# Mutations in an antibody Fv designed against a ParB N-terminal domain-containing protein

The target was a ParB N-terminal domain-containing protein from Bacillota.

Target sequence: MEIQEIKIKDCIAFKDNPFKIRDTLDMELLVESIAENGVLIPIIVRKAKLNQYEVISGQRRIYACQKAGIESIPAIVEELSRDESIIMLVDANLHMMIQR

Starting Fv, numbered sequentially along each chain: VH: EVQLQESGPSLVKPSQTLSLTCSVTGDSVTTGFWSWIRKFPGNKLEYMGYIDFLGDTDYHPSLKSRISITRDTSKNQYYLQLNSVTTEDTATYYCASSIGKVWGAGTTVTVSS VL: DIVLTQSPATLSVTPGDSVSLSCRASQSVSKSLHWYQQKSHESPRLLIKYASQLESGIPSRFSGSGSGTDFTLSINSVETEDFGMYFCQQAIRNPSTFGGGTKLEIK

Modelled complex:
């Protein structure tokens, strides 16, 4: 899939995200890493109305970018149903947890 | 160009509530992090807390019982409320974005009888 | 709380000198250390973020280094506009804290 740079201001939360964004000490290290290296693994979004993107995966990376003052993020724009988006969200978060 | 401007009273009596407004132009308070920082007489800086783009807050532990940071997204403003002030709360108050990329001009608040 | 100790408290120099300002943390802050300049009657101005990253619009004579507990802000060939206060800030742990500052003044 093609990786695009998108404006974080155009991203909206995926309502069914079960993972807590702010719950770990690891967030501050993620902010530091993103500030130094950029976002290495693109977020996953789907198009929403009014040129917005619903974030399927990467809410923690978006939070870290916002904290680091970064305006744009690499993303993969997917054409997914709601159920497919939920499955992708769970799988992506499991891979991130394992790769710690 | 992003700009921040503090507004509010310059004098507050002890035991009252200090209320300040930060007006943001050139960016939305629904993105990024929005902080309150104060500078005491003697050049000591204290990070008071922030409100993030989700509307969630994080506060200095010593202030947690009396501080509130809120926002109004329709006015593009965020606010500081500090309850039960004493003369030790006399300071210049700044609003600031994210990691301090942009700061307001600061407003000096004196707590005095 | 993480205490940031800045030294020296005052540094007197002649324009054209090169200087280093120290910030030492009481425990590791990794690279989550930012440097600010504040001149009289002005707001703080971000110079360096994450120990070594020069903020957009800041002159290249400013640089930062360090990781963990020991950090340095360097100014190569001080200019007259550089005189003022310099603060470091750690942002890795709540509460985020600032150093006591270093005053850079003309000799």
């Amino acid at each position: 899939m093609e990786i695009q740079e998108i404006k974080i201001k155009d991203c909206i939360a995926f309502k069914d995200n079960p993972f807590k964004i702010r719950d770990t000490l690891d967030m501050e290290l993620l902010v530091e890493s993103i500030a130094e290296n950029g976002v290495l693994i693109p977020i996953i979004v789907r198009k929403a109305k009014l040129n917005q993107y619903e974030v399927i995966s990467g809410q923690r990376r978006i939070y870290a970018c916002q904290k680091a003052g970064i305006e744009s993020i690499p993303a993969i724009v997917e054409e997914l149903s709601r159920d497919e988006s939920i499955i992708m969200l769970v799988d992506a978060n499991l891979h991130m947890m394992i790769q710690r | 160009e992003v700009q921040l401007q503090e507004s509010g009273p310059s004098l507050v009596k002890p035991s009252q509530t200090l209320s300040l407004t930060c007006s943001v132009t050139g960016d939305s308070v629904t993105t990024g992090f929005w902080s309150w920082i104060r500078k005491f007489p003697g050049n000591k800086l204290e990070y008071m807390g922030y409100i993030d783009f989700l509307g969630d807050t994080d506060y200095h532990p010593s202030l947690k019982s009396r501080i509130s940071i809120t926002r109004d997204t329709s006015k593009n403003q965020y606010y500081l409320q500090l309850n039960s002030v004493t003369t030790e709360d006399t300071a210049t108050y700044y609003c600031a974005s994210s990691i301090g990329k942009v700061w307001g001009a600061g407003t000096t608040v004196t707590v005095s009888s | 709380d993480i205490v940031l100790t800045q030294s020296p408290a005052t540094l007197s120099v002649t324009p054209g000198d090169s200087v280093s300002l120290s910030c030492r943390a009481s425990q590791s802050v990794s690279k989550s250390l930012h440097w600010y300049q504040q001149k009289s009657h002005e707001s703080p101005r971000l110079l360096i973020k994450y120990a070594s990253q020069l903020e957009s619009g800041i002159p290249s004579r400013f640089s930062g280094s360090g990781s963990g507990t020991d950090f340095t802000l360097s100014i190569n060939s001080v200019e007259t506009e550089d005189f003022g206060m310099y603060f470091c800030q750690q942002a890795i742990r709540n509460p985020s804290t600032f150093g006591g500052g270093t005053k850079l003044e003309i000799k």

All structures and outcomes below were predicted computationally, and none has been tested by experiment.

1. The first step paired heavy F33→H with light I92→L, and the variant came out behind the starting design in the prediction. Heavy F33 had rested against Y63, Q66 and K67 on a target helix, whereas light I92 had only grazed target E28 and L29. The model could not place the variant reliably, so its contacts were unknown. A smaller, more polar histidine may have suited the helix less well than phenylalanine, although the two mutations were not tested separately. The starting design remained the baseline.

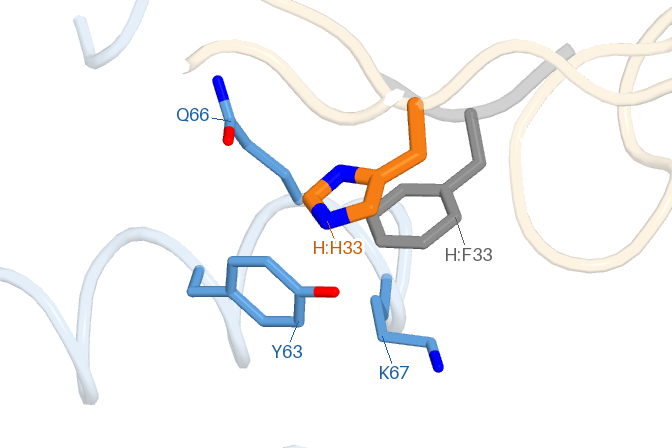
Heavy F33→H beside target Y63, Q66 and K67, with the old side chain in gray, the new one in orange and target residues in blue. Each close-up shows one of several predicted models, with close polar atoms joined by dashes; a bond that most other predictions lack is treated as absent in the text.

2. Heavy G32→K, D56→W and I99→Y, together with light Y50→R, made binding far less likely by the model. Light Y50 had covered target V31, E32 and A35, and the backbone of heavy G32 had hydrogen-bonded to target Q66. Heavy D56 and I99 had made only marginal contact. No dependable pose emerged. Exchanging a flat ring for a flexible, charged arginine over a partly nonpolar patch was a plausible cost, but the added bulk on the heavy chain could also have contributed. All four mutations were dropped.

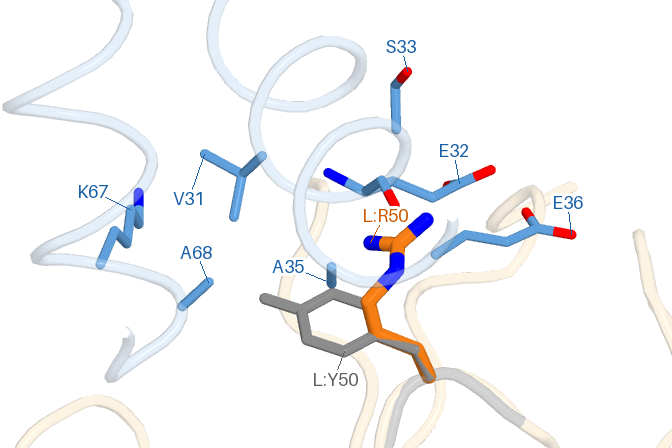
Light Y50→R, overlaid on the baseline pose, near target V31, E32, A35 and E36.

3. With heavy Y50→L and D58→K, the design fell far behind the baseline in the prediction. Both original residues had engaged target R22, the tyrosine through a hydrogen bond and the aspartate through a salt bridge. Leucine has no side-chain group for hydrogen bonding, and lysine would have brought a positive charge toward the arginine. Losing both interactions at once may explain why the model found no convincing arrangement for the complex. Neither mutation was kept.

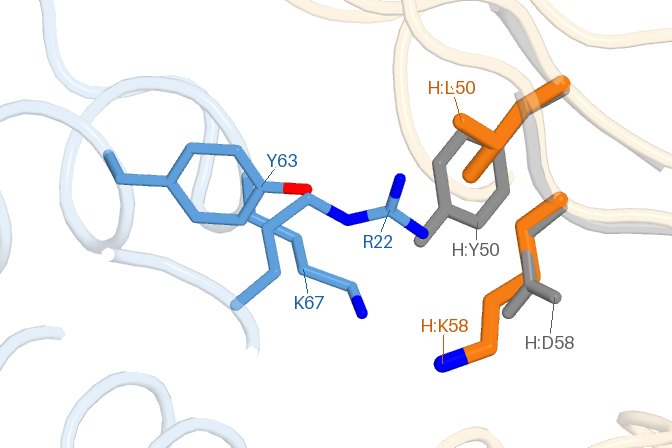
Heavy D58→K and Y50→L, overlaid on the baseline pose, with target R22, Y63 and K67.

4. Light K31→R and Y50→L also left the design much less likely to bind, according to the model. Light K31 had formed a salt bridge with target E36 and had met target E32 through both packing and a backbone hydrogen bond. The variant's position on the target was uncertain. Arginine preserved the charge, so suspicion fell more naturally on light Y50, where leucine offered a smaller surface than the ring. A need for the particular shape of lysine could not be excluded, however, and the baseline stood.

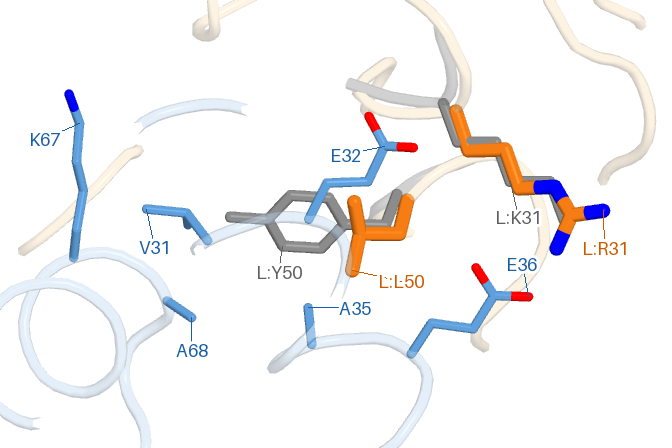
Light Y50→L and K31→R, overlaid on the baseline pose, near target V31, E32, A35 and E36.

5. This step combined heavy Y50→F and L54→P with light K31→I and S32→R, and the prediction placed it far behind. The mutations removed the hydroxyl that had bonded to target R22 and the charge that had paired with target E36. They also put a backbone-constraining proline where heavy L54 had lain against target Y63, and a long arginine where light S32 had just reached target E32. Without a trustworthy pose, the loss could not be apportioned among them. The set was discarded.

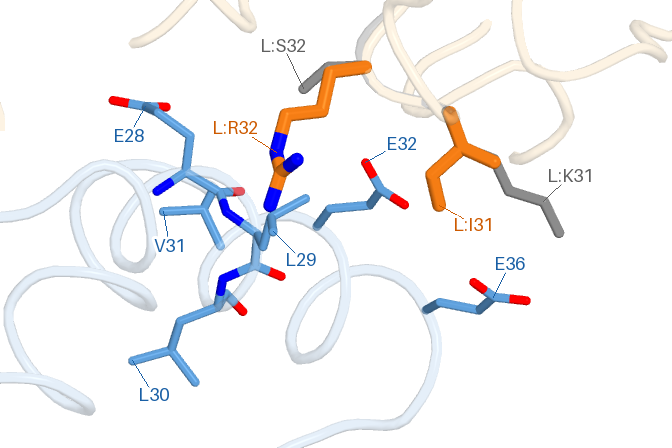
Light K31→I and S32→R, overlaid on the baseline pose, near target E28, E32 and E36.

6. Heavy T31→N, L54→Q and D58→S, with light Q53→I, came out about level with the baseline in the prediction. Heavy N31 and Q54 leaned on target K9 and Y63, respectively, as their predecessors had. Light I53 replaced a hydrogen bond to the backbone of target A35 with packing against that residue. Heavy S58 gave up the salt bridge to target R22 and found no lasting partner. Elsewhere, heavy Y50 gained a hydrogen bond to target D23, while heavy D52 lost one to target Y63. The even result suggested that the R22 salt bridge was dispensable in this setting. The baseline was unchanged.

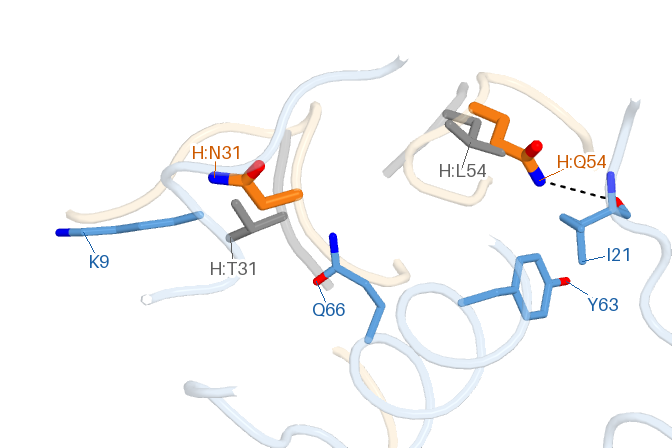
Heavy T31→N and L54→Q with target K9, I21, Y63 and Q66.

7. Heavy T31→F, Y50→R and L54→Q, with light Q53→I, came out ahead in the prediction and became the baseline. Where threonine had packed only against target K9, heavy F31 also reached I8 and Q66. Heavy R50 traded the hydrogen bond to target R22 for a salt bridge with D23, an acidic loop residue. Heavy Q54 stayed against target Y63 and hydrogen-bonded to the backbone of I21, and light I53 again rested on target A35. In addition, heavy K101 paired with target E71, and light Y50 extended to target A68. Because heavy Q54 and light I53 had appeared in step 6 without a net gain, the new ring and charge pair were the likelier contributors, though neither was isolated.

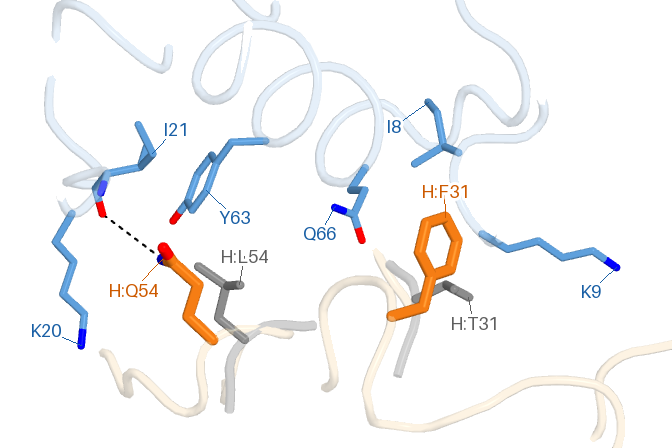
Heavy T31→F and L54→Q with target I8, K9, I21, Y63 and Q66.

8. By the model, heavy F53→L with light S32→H and Y50→H was far less likely to bind than the new baseline. Heavy F53 had packed against target Y63 and Q66, light Y50 had spanned target V31, E32, A35 and A68, and light S32 had hydrogen-bonded to target E28. The model did not settle on a pose. Shrinking an aromatic side chain on each chain could have loosened both halves of the interface, and histidine may have been too large for the serine's place. None of the mutations was retained.

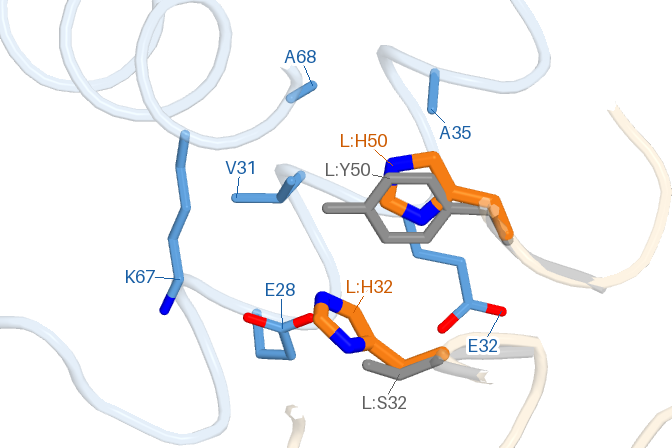
Light Y50→H and S32→H, overlaid on the baseline pose, near target E28, V31, E32, A35 and A68.

9. The conservative pair heavy I99→L and light S32→A finished behind the baseline in the prediction. Heavy L99 packed against target A68, which isoleucine had only brushed, and heavy K101 gained a hydrogen bond to the backbone of target G69. Light Y50, however, lost its contact with A68. Light A32, lacking a hydroxyl, could no longer bond to target E28 and merely skimmed target E32. These losses apparently outweighed the gains, consistent with a role for the serine hydroxyl beside the acidic helix. The step 7 design remained the baseline.

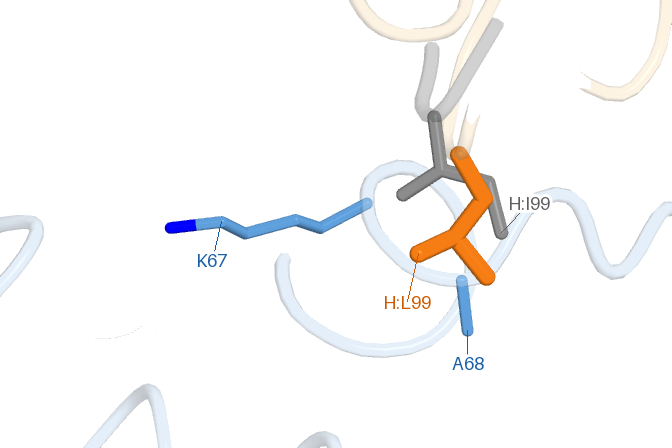
Heavy I99→L beside target K67 and A68.

10. Heavy G32→F and S98→N made the design more likely to bind, by the model, and both were carried forward. Heavy F32 preserved the backbone hydrogen bond to target Q66 and added packing against Q66 and G69, where the target helix gave way to a loop. Heavy N98 bonded to the backbone of Q66 just as serine had. The gain came even though heavy Q54, heavy K101 and light Y50 lost their respective contacts with target I21, E71 and A68. The added ring seemed the likelier cause, since it supplied surface that glycine could not, but the asparagine may have shared in the effect.

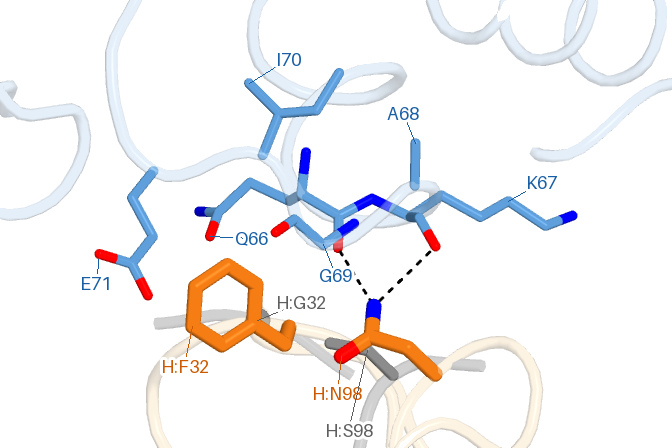
Heavy G32→F and S98→N near target Q66, K67, A68 and G69.

11. Heavy D58→N, with light I92→W and R93→L, moved ahead in the prediction and formed the next baseline. Heavy D58 had by now come to lie near target D23, a like charge, and neutral asparagine presumably relieved the repulsion while making no persistent contact itself. Light I92 had packed against target L25 alone, whereas tryptophan covered L25, E28 and L29. Light L93 settled on L25, which arginine had scarcely reached. Both nonpolar side chains thus suited the leucines of this helix. Light S32 also gained packing against target E28 and a backbone hydrogen bond to target E32, and heavy Q54 recovered its bond to target I21. The benefit belonged to the three mutations as a group.

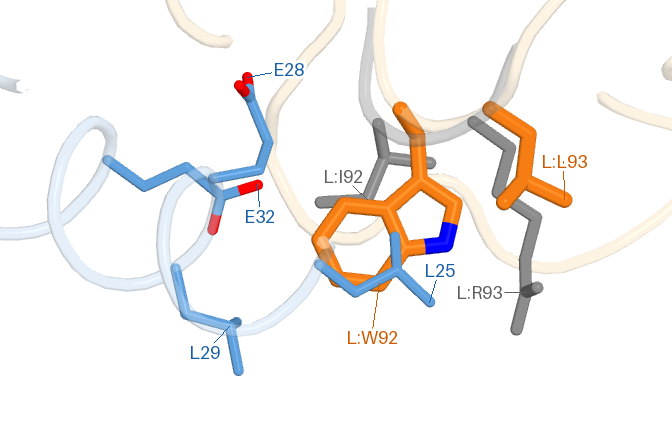
Light I92→W and R93→L with target L25, E28, L29 and E32.

12. Light K31→E, S32→G, Y50→K and L93→R put the design far behind in the prediction. Glutamate reversed the charge that had paired with target E36, and glycine removed the hydroxyl that had bonded to target E28 and E32. The other two mutations put charged side chains where light Y50 had covered target V31 and A35 and light L93 had met target L25. No credible pose was obtained, but each change plausibly worsened the match to this helix. The baseline was retained.

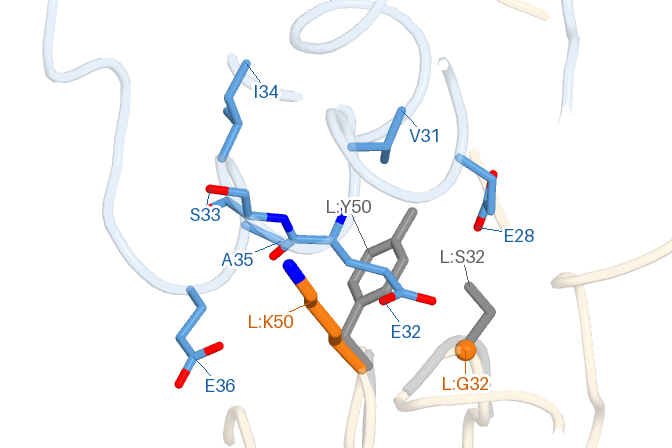
Light Y50→K and S32→G, overlaid on the baseline pose, near target E28, V31, E32 and A35.

13. Binding became much less likely in the model with heavy F33→Q and light A91→K. Heavy Q33 hydrogen-bonded to target Y63 but no longer provided the ring's packing against Y63, Q66 and K67. Neighboring contacts gave way too: heavy F32 lost both its packing and its backbone bond with target Q66, and heavy Q54 came off Y63. Light K91, like alanine, hardly reached target E28 and formed no salt bridge. The pattern suggested that heavy F33 supported the surrounding interface, although a cost from the lysine remained possible. Both mutations were rejected.

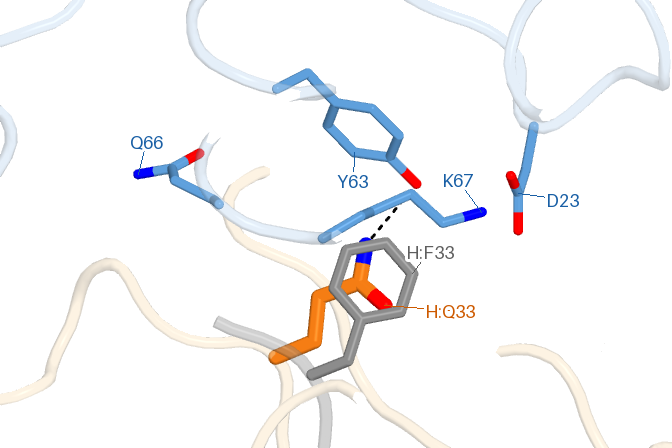
Heavy F33→Q with target D23, Y63, Q66 and K67.

14. Heavy F32→H, F33→L and R50→T, with light S32→K, trailed the baseline by a wide margin in the prediction. The adjacent phenylalanines had together covered target Y63, Q66, K67 and G69, and their replacements were smaller. Threonine could not reproduce the salt bridge to target D23. Lysine matched the charge of the acidic helix but may have been too long for the space that light S32 had filled. These explanations remained tentative because the pose was unresolved, and the baseline did not change.

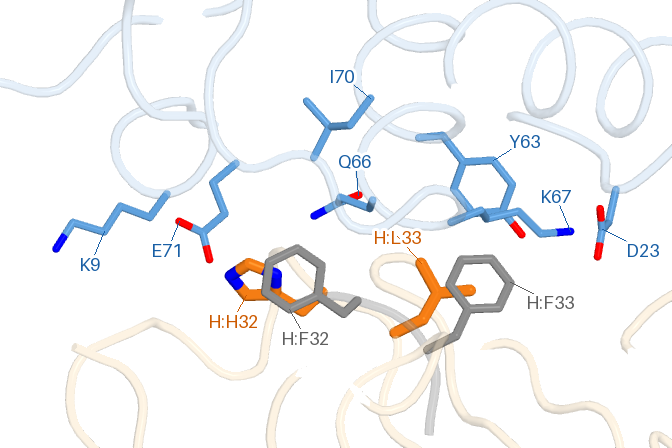
Heavy F33→L and F32→H, overlaid on the baseline pose, near target Y63, Q66 and K67.

15. Heavy F32→G and N98→S, which reversed step 10, were combined with light W92→F, and the variant came out behind in the prediction. The hydrogen bonds from heavy positions 32 and 98 to target Q66 survived, but the ring's packing against Q66 and G69 disappeared. Light F92 still met target L25 and E28 but fell short of L29. Heavy D27 also lost a salt bridge with target K9. The result was consistent with large rings being useful at heavy 32 and light 92, without separating their contributions. The mutations were not adopted.

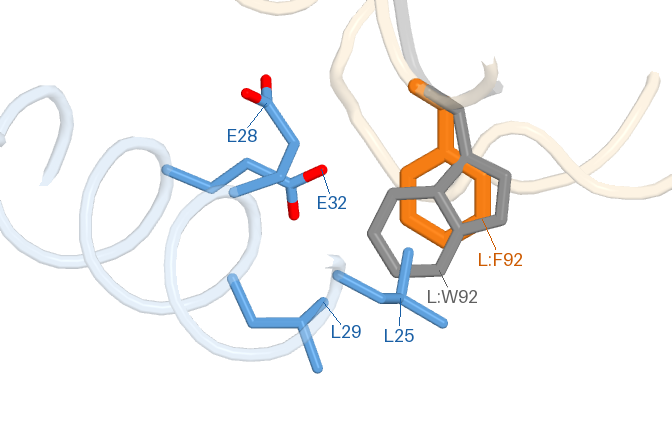
Light W92→F with target L25, E28, L29 and E32.

16. The model rated heavy D27→S, F32→P and R50→I, with light V29→I, as far less likely to bind. Serine and isoleucine removed the heavy-chain charges that had paired with target K9 and D23. Proline eliminated the ring beside target Q66 and, lacking an amide hydrogen, may also have disturbed the backbone bond there. Light V29 had been peripheral, only glancing against target E32. The variant could not be positioned with confidence, which left the individual effects unknown, and it was set aside.

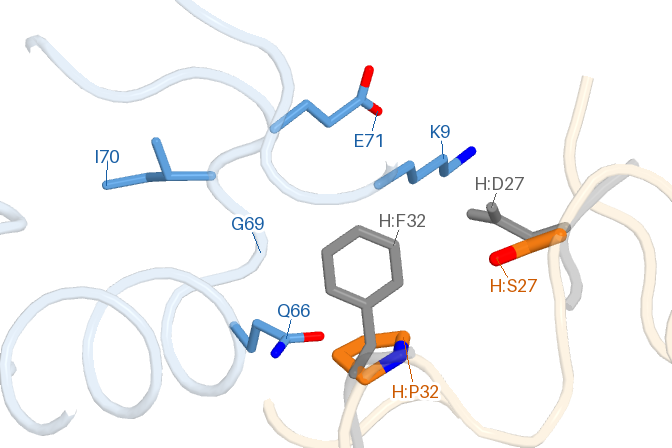
Heavy F32→P and D27→S, overlaid on the baseline pose, near target K9, Q66 and G69.

The best design overall was that of step 11, which came out far ahead of the start in the prediction and had a confidently modelled interface. It carried heavy T31→F, G32→F, Y50→R, L54→Q, D58→N and S98→N, and light Q53→I, I92→W and R93→L.

Final Fv: VH: EVQLQESGPSLVKPSQTLSLTCSVTGDSVTFFFWSWIRKFPGNKLEYMGRIDFQGDTNYHPSLKSRISITRDTSKNQYYLQLNSVTTEDTATYYCASNIGKVWGAGTTVTVSS VL: DIVLTQSPATLSVTPGDSVSLSCRASQSVSKSLHWYQQKSHESPRLLIKYASILESGIPSRFSGSGSGTDFTLSINSVETEDFGMYFCQQAWLNPSTFGGGTKLEIK

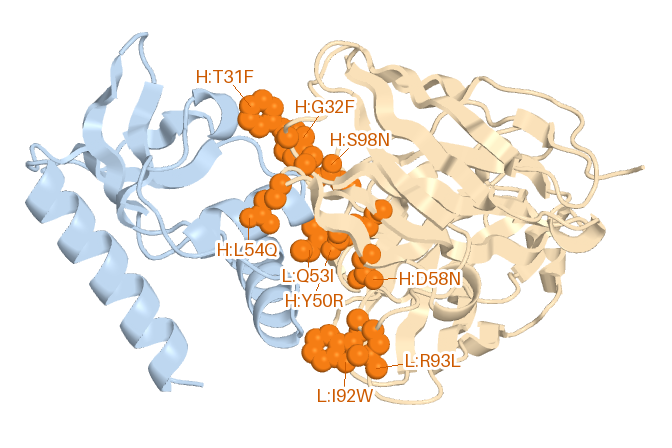
The final complex, with the target in pale blue, the binder in pale orange and the side chains that differ from the start as orange spheres.

Taken together, the predictions favored aromatic coverage of the target's helices, bordered by matched polar groups, although mutations were always tested in combination. On the heavy chain, they favored phenylalanines at 31, 32, 33 and 53, against target K9, Y63, Q66, K67 and G69. Around these rings, heavy D52 hydrogen-bonded to target Y63, and heavy Q54 and N98 to the target backbone. Heavy D27, R50 and D56 supplied opposite charges to target K9, D23 and K20, respectively, with a neutral residue at heavy 58.

On the light chain, the predictions favored a tyrosine at 50 over target V31, E32 and A35, and large nonpolar residues at 92 and 93 over the patch formed by target L25 and L29. Light I53 was compatible with packing at target A35. The target's glutamates E28, E32 and E36 were served by small hydroxyl-bearing serines at light 30 and 32 and a lysine at light 31. Every variant that replaced heavy F33 or light K31, S32 or Y50 came out behind. The changes to avoid, by the model, were therefore shrinking the contacting rings or making them polar, stripping or enlarging the serine at light 32, and setting like charges against the target.